Nanobody recognition of a Streptomyces integron gene cassette protein

The target is an integron gene cassette protein from Streptomyces. The site considered here combines largely hydrophobic strand residues with loops that carry aromatic, polar and charged side chains.

Target sequence: MATYLALFDDSSTPCRIEPSALTPVLQDIWADTVIDPTIRSEARGFTWSFQTSCGSAETYLHTDGTCLYIDAALTDAAQIACIFRDCVPGSIEVIFCDQGYNFDLVITPDTTPAELIGKADALP

Starting nanobody (VHH), 120 residues: EVQLVESGGGLVQPGGSLTLSCAASGFTFSTSYMAWYRQAPGKKRELVAGIFSNGITAYDDSVKGRFTISRDNAKNSVYLQMNSLRAEDTAVYYCARGDRGRNGPGYPVWGQGTLVTVSS

The two are predicted to dock like this:
Amino acid sequence: MATYLALFDDSSTPCRIEPSALTPVLQDIWADTVIDPTIRSEARGFTWSFQTSCGSAETYLHTDGTCLYIDAALTDAAQIACIFRDCVPGSIEVIFCDQGYNFDLVITPDTTPAELIGKADALP
Amino acid sequence: EVQLVESGGGLVQPGGSLTLSCAASGFTFSTSYMAWYRQAPGKKRELVAGIFSNGITAYDDSVKGRFTISRDNAKNSVYLQMNSLRAEDTAVYYCARGDRGRNGPGYPVWGQGTLVTVSS
């Protein structure tokens, strides 16, 4: 299982994503979503866990609301990253990368999960 | 020309601490993703920790709670504070600059490395 990140920089335009923006969307897609609202660390300010067709998935929001960490298969991570993008104002650039920073892809408001997977798979 | 120079490696006993430093030049440091990797003899180079320009960090599970990555944009430097060192932390540690805002191979520039040896 790999860890992916979807994040943005709030220094130019203040922006903070709250768990309430993500929870209903994740629950609509994955009805078995388990919520842990406990702050476990700066990176784990709020955690969602669920099962997908690819296996177990877990995603967690940084306490500052600018980064979503995603422990899932790439196909699920791309979908979750696009969900995060949709919560962020379109004028703010959102980046999708892996924890090792082997790739760095811009997610636009028009980017689909399939496009994101395709771009990530085309990279070494 | 991009340059990354690591320092601070050495011999330390298990349970000890070290601080690694990486001095960077030749690029816009304040907007770059920076990372520490390590490579033990006969093993692949692996991620230790990374830090984004906005301060968001990522850590390999093996070092969480023991290592801390930080950056000082005024000094063009990135640091790795290593606490509670173990024998399996013995490796050459490399500073790396990540690509930004594009599909790329991730790390086009590496430092020369600094050796950390943890032994009793």

Residues are numbered sequentially along each chain, not by an antibody scheme. Each trial makes one or two swaps in the reference, meaning the best design so far, and is compared with it. The effects on binding described here may be plausible, but they and the structures are computed, not measured.

1. The first swap is G106V, in CDR3. The starting design has no reliably modelled position on the target, so the glycine has no assignable contacts. With this swap, predicted binding goes up sharply. The binder's V106 rests against target Y101, N102 and F103, and its backbone hydrogen-bonds to that of N102. Valine probably supplies a compact hydrophobic surface while favoring the extended conformation that suits backbone pairing. This variant becomes the reference.

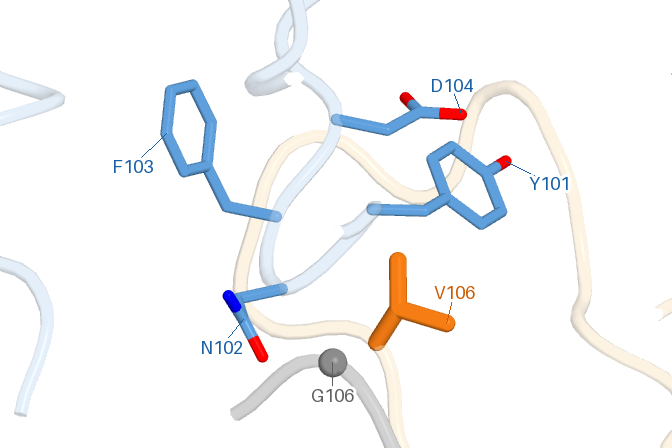
G106V beside target Y101, N102, F103 and D104, with the old side chain in gray, the new one in orange and target residues in blue. These views use one predicted model apiece and draw its polar contacts as dashes; the text counts only contacts that most of the models share.

2. Y33I in CDR1 is combined with P105L in CDR3. In the reference, Y33 lies against target Y101, and P105 against target L123 and P124. Predicted binding worsens greatly, and the binder no longer settles in a dependable position. Isoleucine may be a poor substitute for one aromatic ring meeting another, but the effects of the two swaps cannot be separated.

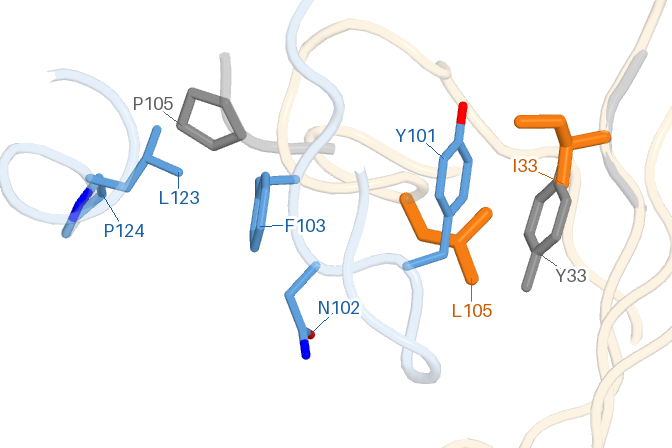
Y33I and P105L laid onto the reference pose, with target Y101, N102, F103, L123 and P124.

3. Y33M is paired with I56T in CDR2. Y33 touches target Y101, while I56 nestles among target L7, H62 and C67. The model indicates severely impaired binding, with no well-defined complex. Methionine lacks the ring, and threonine brings a hydroxyl to a largely nonpolar patch, so either or both could be responsible.

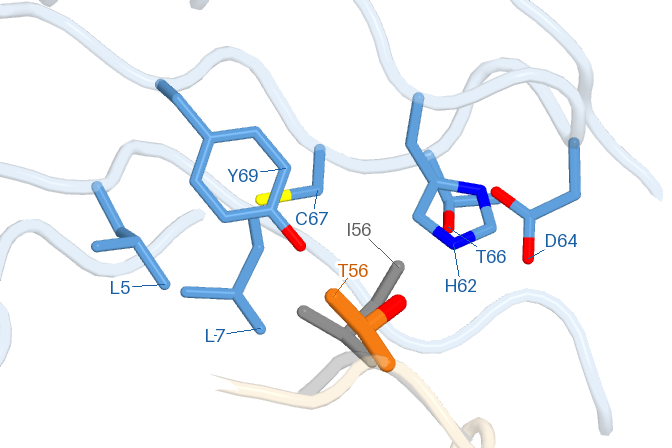
I56T laid onto the reference pose, near target L7, H62, C67 and Y69.

4. F52Y adds a hydroxyl to a CDR2 ring that contacts target L5, L7, C97 and Y101. Computed affinity is far lower than that of the reference. The binder adopts a different pose, with Y52 against target E42. A likely explanation is that the hydrophobic cluster cannot take a hydroxyl, which needs both room and a hydrogen-bond partner.

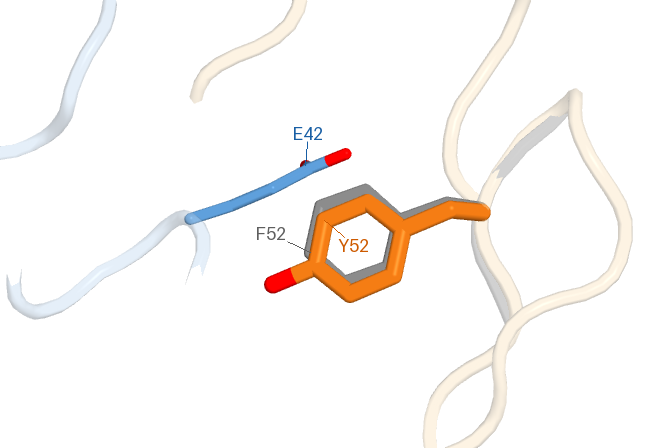
F52Y near target E42, with the reference binder laid onto the variant's pose.

5. P105E replaces the CDR3 proline that touches L123 and P124 at the end of the target chain. The variant shows a predicted gain in affinity. E105 retains only the contact with P124. Binder G101 also loses its hydrogen bond to target D104, and binder N103 loses its hydrogen bond and packing with target V106. These losses do not explain the gain, though removing proline may let the loop relax. The new reference carries G106V and P105E.

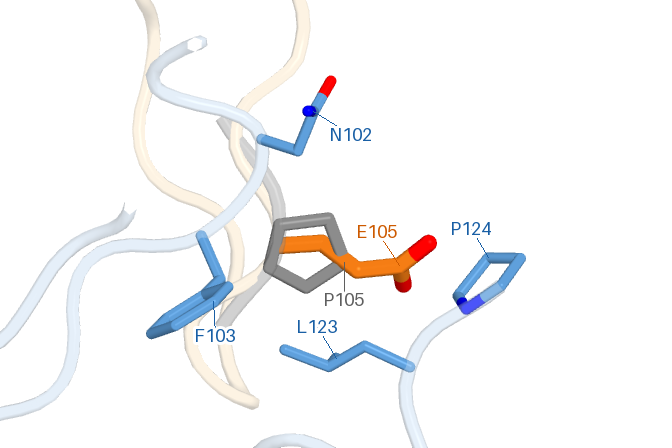
P105E with target N102, F103, L123 and P124.

6. G104V and V106M enlarge two CDR3 residues. G104 pairs backbone to backbone with target D104, and the binder's V106 does so with target N102 while lying along Y101 to F103. Together the swaps are predicted to weaken binding greatly, and no reliable pose emerges. Added bulk at either position could hold the paired backbones apart.

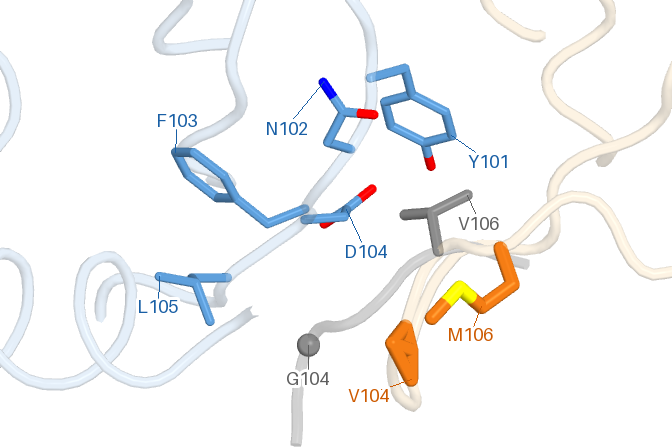
G104V and V106M laid onto the reference pose, along target Y101 to L105.

7. T57I changes a CDR2 residue whose backbone hydrogen-bonds to target Y69. With isoleucine here, predicted binding goes down. The hydrogen bond persists, so the contacts leave the decline unexplained. A side chain that does not touch the target may simply be better off polar.

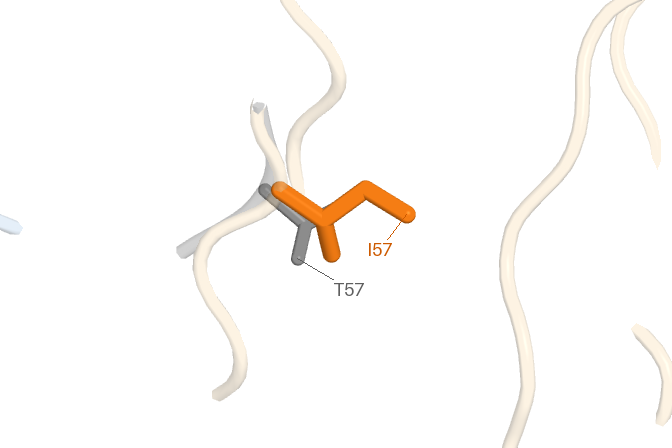
T57I, with no target residue near enough to be drawn.

8. R100K alters the CDR3 arginine that lies against target D104 and forms a salt bridge with it. Modelled binding worsens markedly. Lysine keeps both interactions, so no lost contact accounts for the drop. Arginine's broad guanidinium group may engage this acidic region, which includes target E93, better than a single amine can.

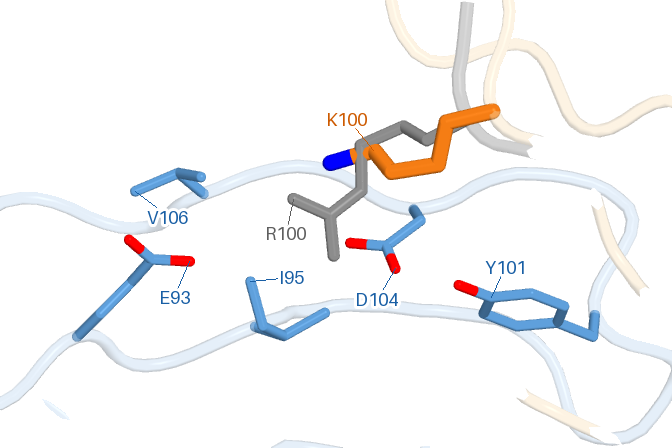
R100K with target E93, I95, Y101, D104 and V106.

9. Y33F removes the hydroxyl from the CDR1 ring that meets target Y101. The prediction is strongly impaired binding. F33 still touches Y101, which suggests that ring contact alone is insufficient. The hydroxyl may have a polar role, although the reference shows no steady hydrogen bond from it to the target.

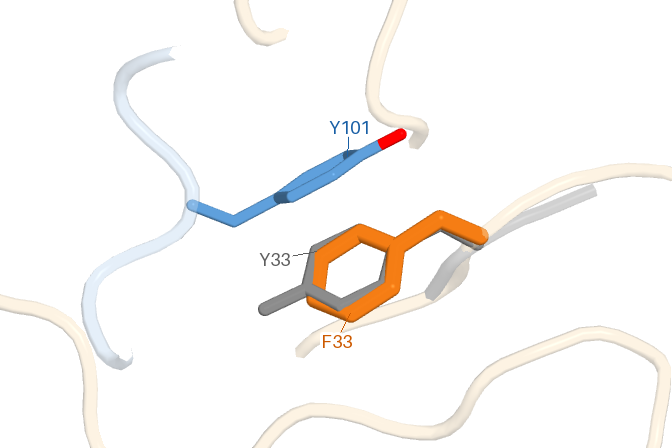
Y33F beside target Y101.

10. I56F puts an aromatic ring where isoleucine meets target L7, H62 and C67. Expected affinity is much lower than for the reference, and the binder's placement becomes uncertain. Since both residues are hydrophobic, shape is the likely issue: a wide, rigid ring may not fit where a branched chain does.

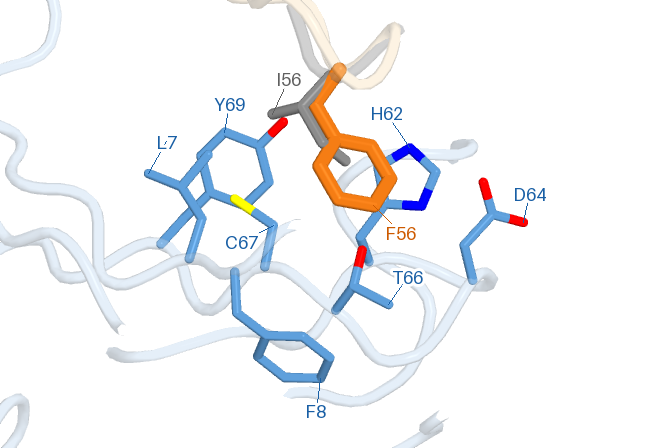
I56F among target L7, F8, H62, C67 and Y69.

11. F52L and I56M change two CDR2 residues that share target L7. F52 also touches target L5, C97 and Y101, and I56 touches target H62 and C67. The pair brings a large loss in computed affinity, leaving no trustworthy pose. Nonpolar character is preserved, so fit again seems to matter, though neither swap is isolated.

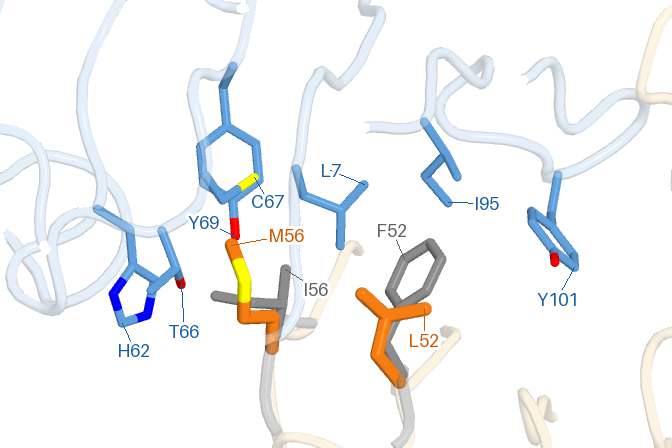
F52L and I56M laid onto the reference pose, with target L7, H62, C67, I95 and Y101.

12. V106P replaces the binder valine that lies along target Y101, N102 and F103 and pairs with the N102 backbone. The swap is predicted to weaken binding substantially. P106 makes no lasting contact, binder N54 loses its hydrogen bond to the target F8 backbone, and binder E105 leaves target P124. New contacts do not compensate: binder Y33 bonds to the target Q99 backbone and touches G100, and binder L47 meets Q99. Proline has no amide hydrogen and restricts the backbone, which probably disrupts the pairing.

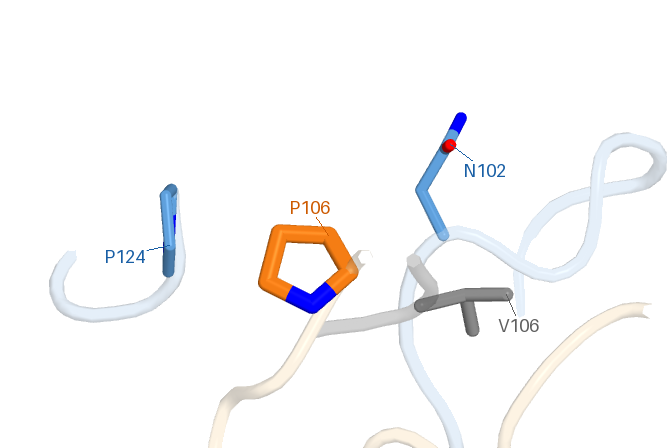
V106P near target N102 and P124, with the reference binder laid onto the variant's pose.

13. G104Y places a large ring on the CDR3 residue that pairs with the backbone of target D104. With this swap, predicted binding falls steeply, and no convincing complex forms. Glycine probably permits a close approach or a loop conformation that larger residues cannot, a reading also consistent with trial 6.

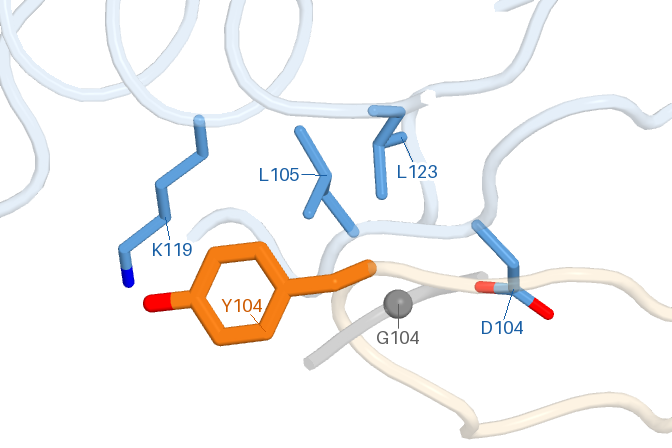
G104Y with target D104, L105, K119 and L123.

14. V106W introduces the largest side chain where the binder's valine meets target Y101, N102 and F103. Computed binding worsens greatly, and the binder cannot be placed with confidence. Taken with the glycine and proline results, this suggests a position that needs a small side chain and an ordinary backbone.

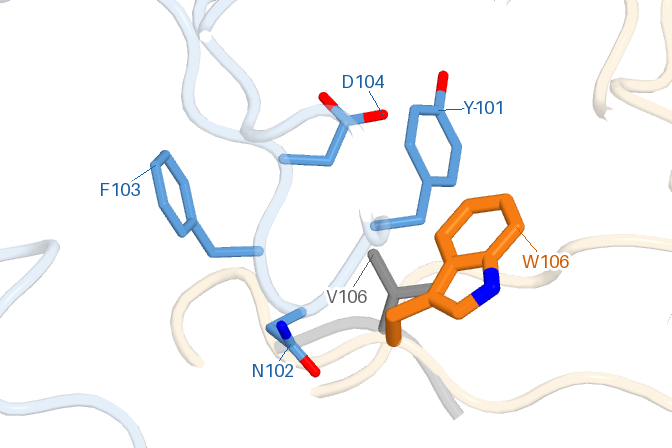
V106W along target Y101, N102, F103 and D104.

15. S53H enlarges a CDR2 serine that only grazes target D9. The model reports impaired binding. H53 gains a hydrogen bond to D9, so the contacts do not account for the result. Such a bond may repay too little of the cost of displacing water and fixing a larger side chain.

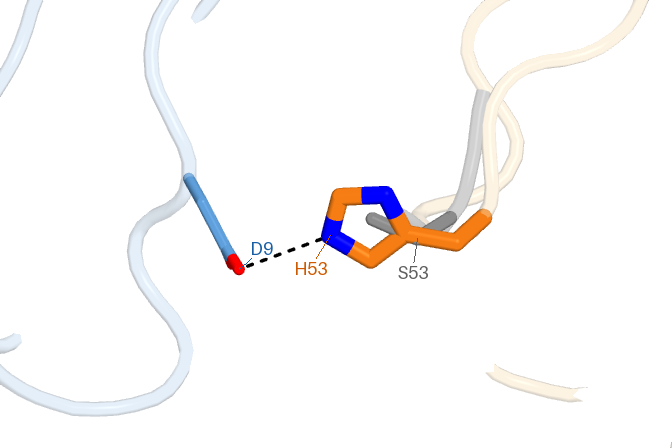
S53H beside target D9.

16. F52Y is tried again, now in the reference that carries E105, where F52 still contacts target L5, L7, C97 and Y101. Predicted affinity is lower, by a smaller margin than in trial 4. The pose again changes, this time setting Y52 against target S41, E42 and A43. In both backgrounds the hydroxyl appears to drive the ring from its hydrophobic seat.

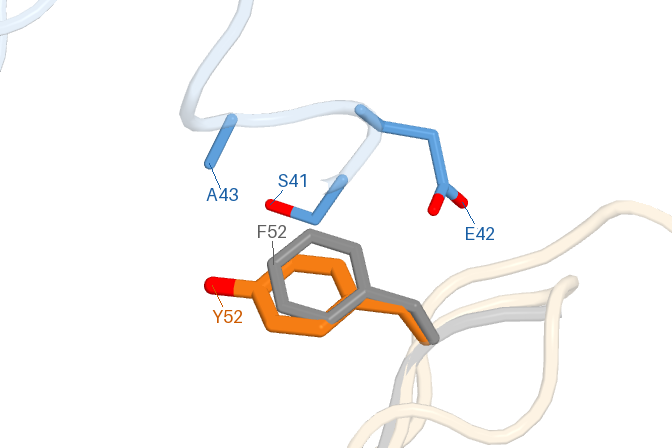
F52Y near target S41, E42 and A43, with the reference binder laid onto the variant's pose.

17. Y33L is combined with N103D in CDR3. Y33 rests on target Y101, whereas N103 only brushes target L105 and L123. The variant suffers a large predicted loss in affinity and has no settled pose. Losing the tyrosine could suffice, given trial 9, but a negative charge beside two leucines may also contribute.

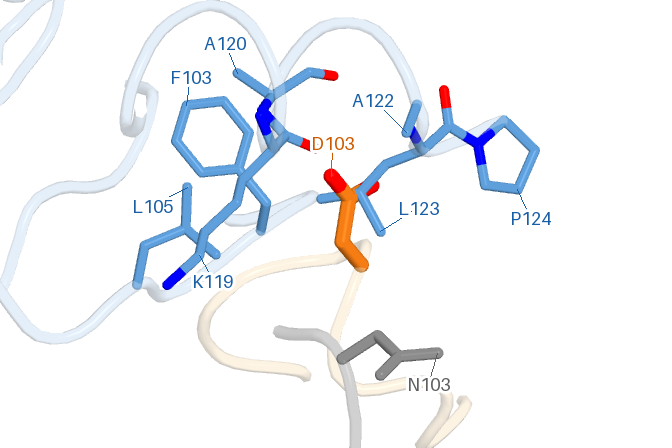
N103D laid onto the reference pose, near target F103, L105, K119 and L123.

18. V106T and P108H both alter CDR3. The binder's V106 contacts target Y101, N102 and F103 and pairs with the N102 backbone, while P108 has no persistent partner. Together the swaps are predicted to improve binding. T106 keeps the packing and hydrogen-bonds to the backbone of target Y101 and N102, and H108 bonds to that of target G100. Binder Y33 now bonds to the target Q99 backbone and touches G100, and binder L47 meets Q99, although binder Y59 loses its backbone hydrogen bond to Q99. Threonine plausibly preserves valine's shape while adding a hydroxyl, but neither swap can be credited alone. Both are kept.

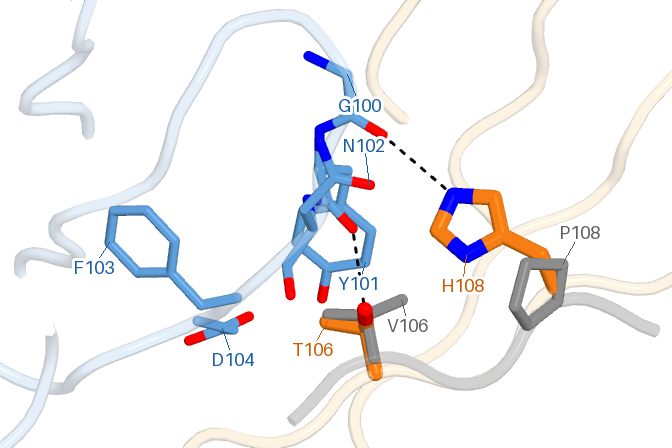
V106T and P108H along target G100 to D104.

The design from trial 18 ranks best overall, with predicted binding far better than that of the start. Its net changes are P105E, G106T and P108H, and its interface is modelled with confidence.

Final sequence: EVQLVESGGGLVQPGGSLTLSCAASGFTFSTSYMAWYRQAPGKKRELVAGIFSNGITAYDDSVKGRFTISRDNAKNSVYLQMNSLRAEDTAVYYCARGDRGRNGETYHVWGQGTLVTVSS

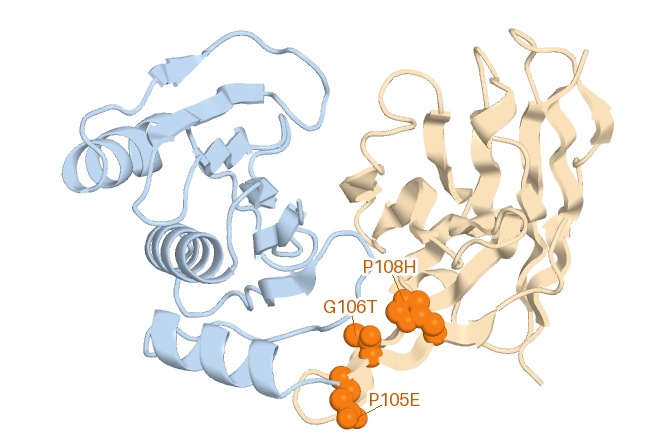
The whole final complex, with the target in pale blue, the binder in pale orange and side chains that differ from the start as orange spheres.

The predictions favor a binder that fits the target's hydrophobic strand surface closely. In CDR2, this means phenylalanine at 52, against target L5, L7, C97 and Y101, and isoleucine at 56, against target L7, H62 and C67. Nearby, small polar residues are preferred at 53 and 57, and binder N54 hydrogen-bonds to the target F8 backbone.

Along the target loop from Q99 to D104, the predictions favor hydrogen bonds to the backbone combined with compact packing. The binder does best with glycine at 104 and a small beta-branched residue, valine or threonine, at 106, the latter tested only alongside histidine at 108. Tyrosine is preferred at 33, supported by framework Y37 and L47. Arginine is preferred at 100, where it forms salt bridges with target E93 and D104 in the final model, and glutamate outranks proline at 105.

The predictions argue against a hydroxyl on the ring at binder position 52, an aromatic ring at 56, bulk at 104, and glycine, proline or a large residue at 106. Even the conservative Y33F and R100K are modelled as costly, so keeping a contact is no assurance of keeping the predicted affinity.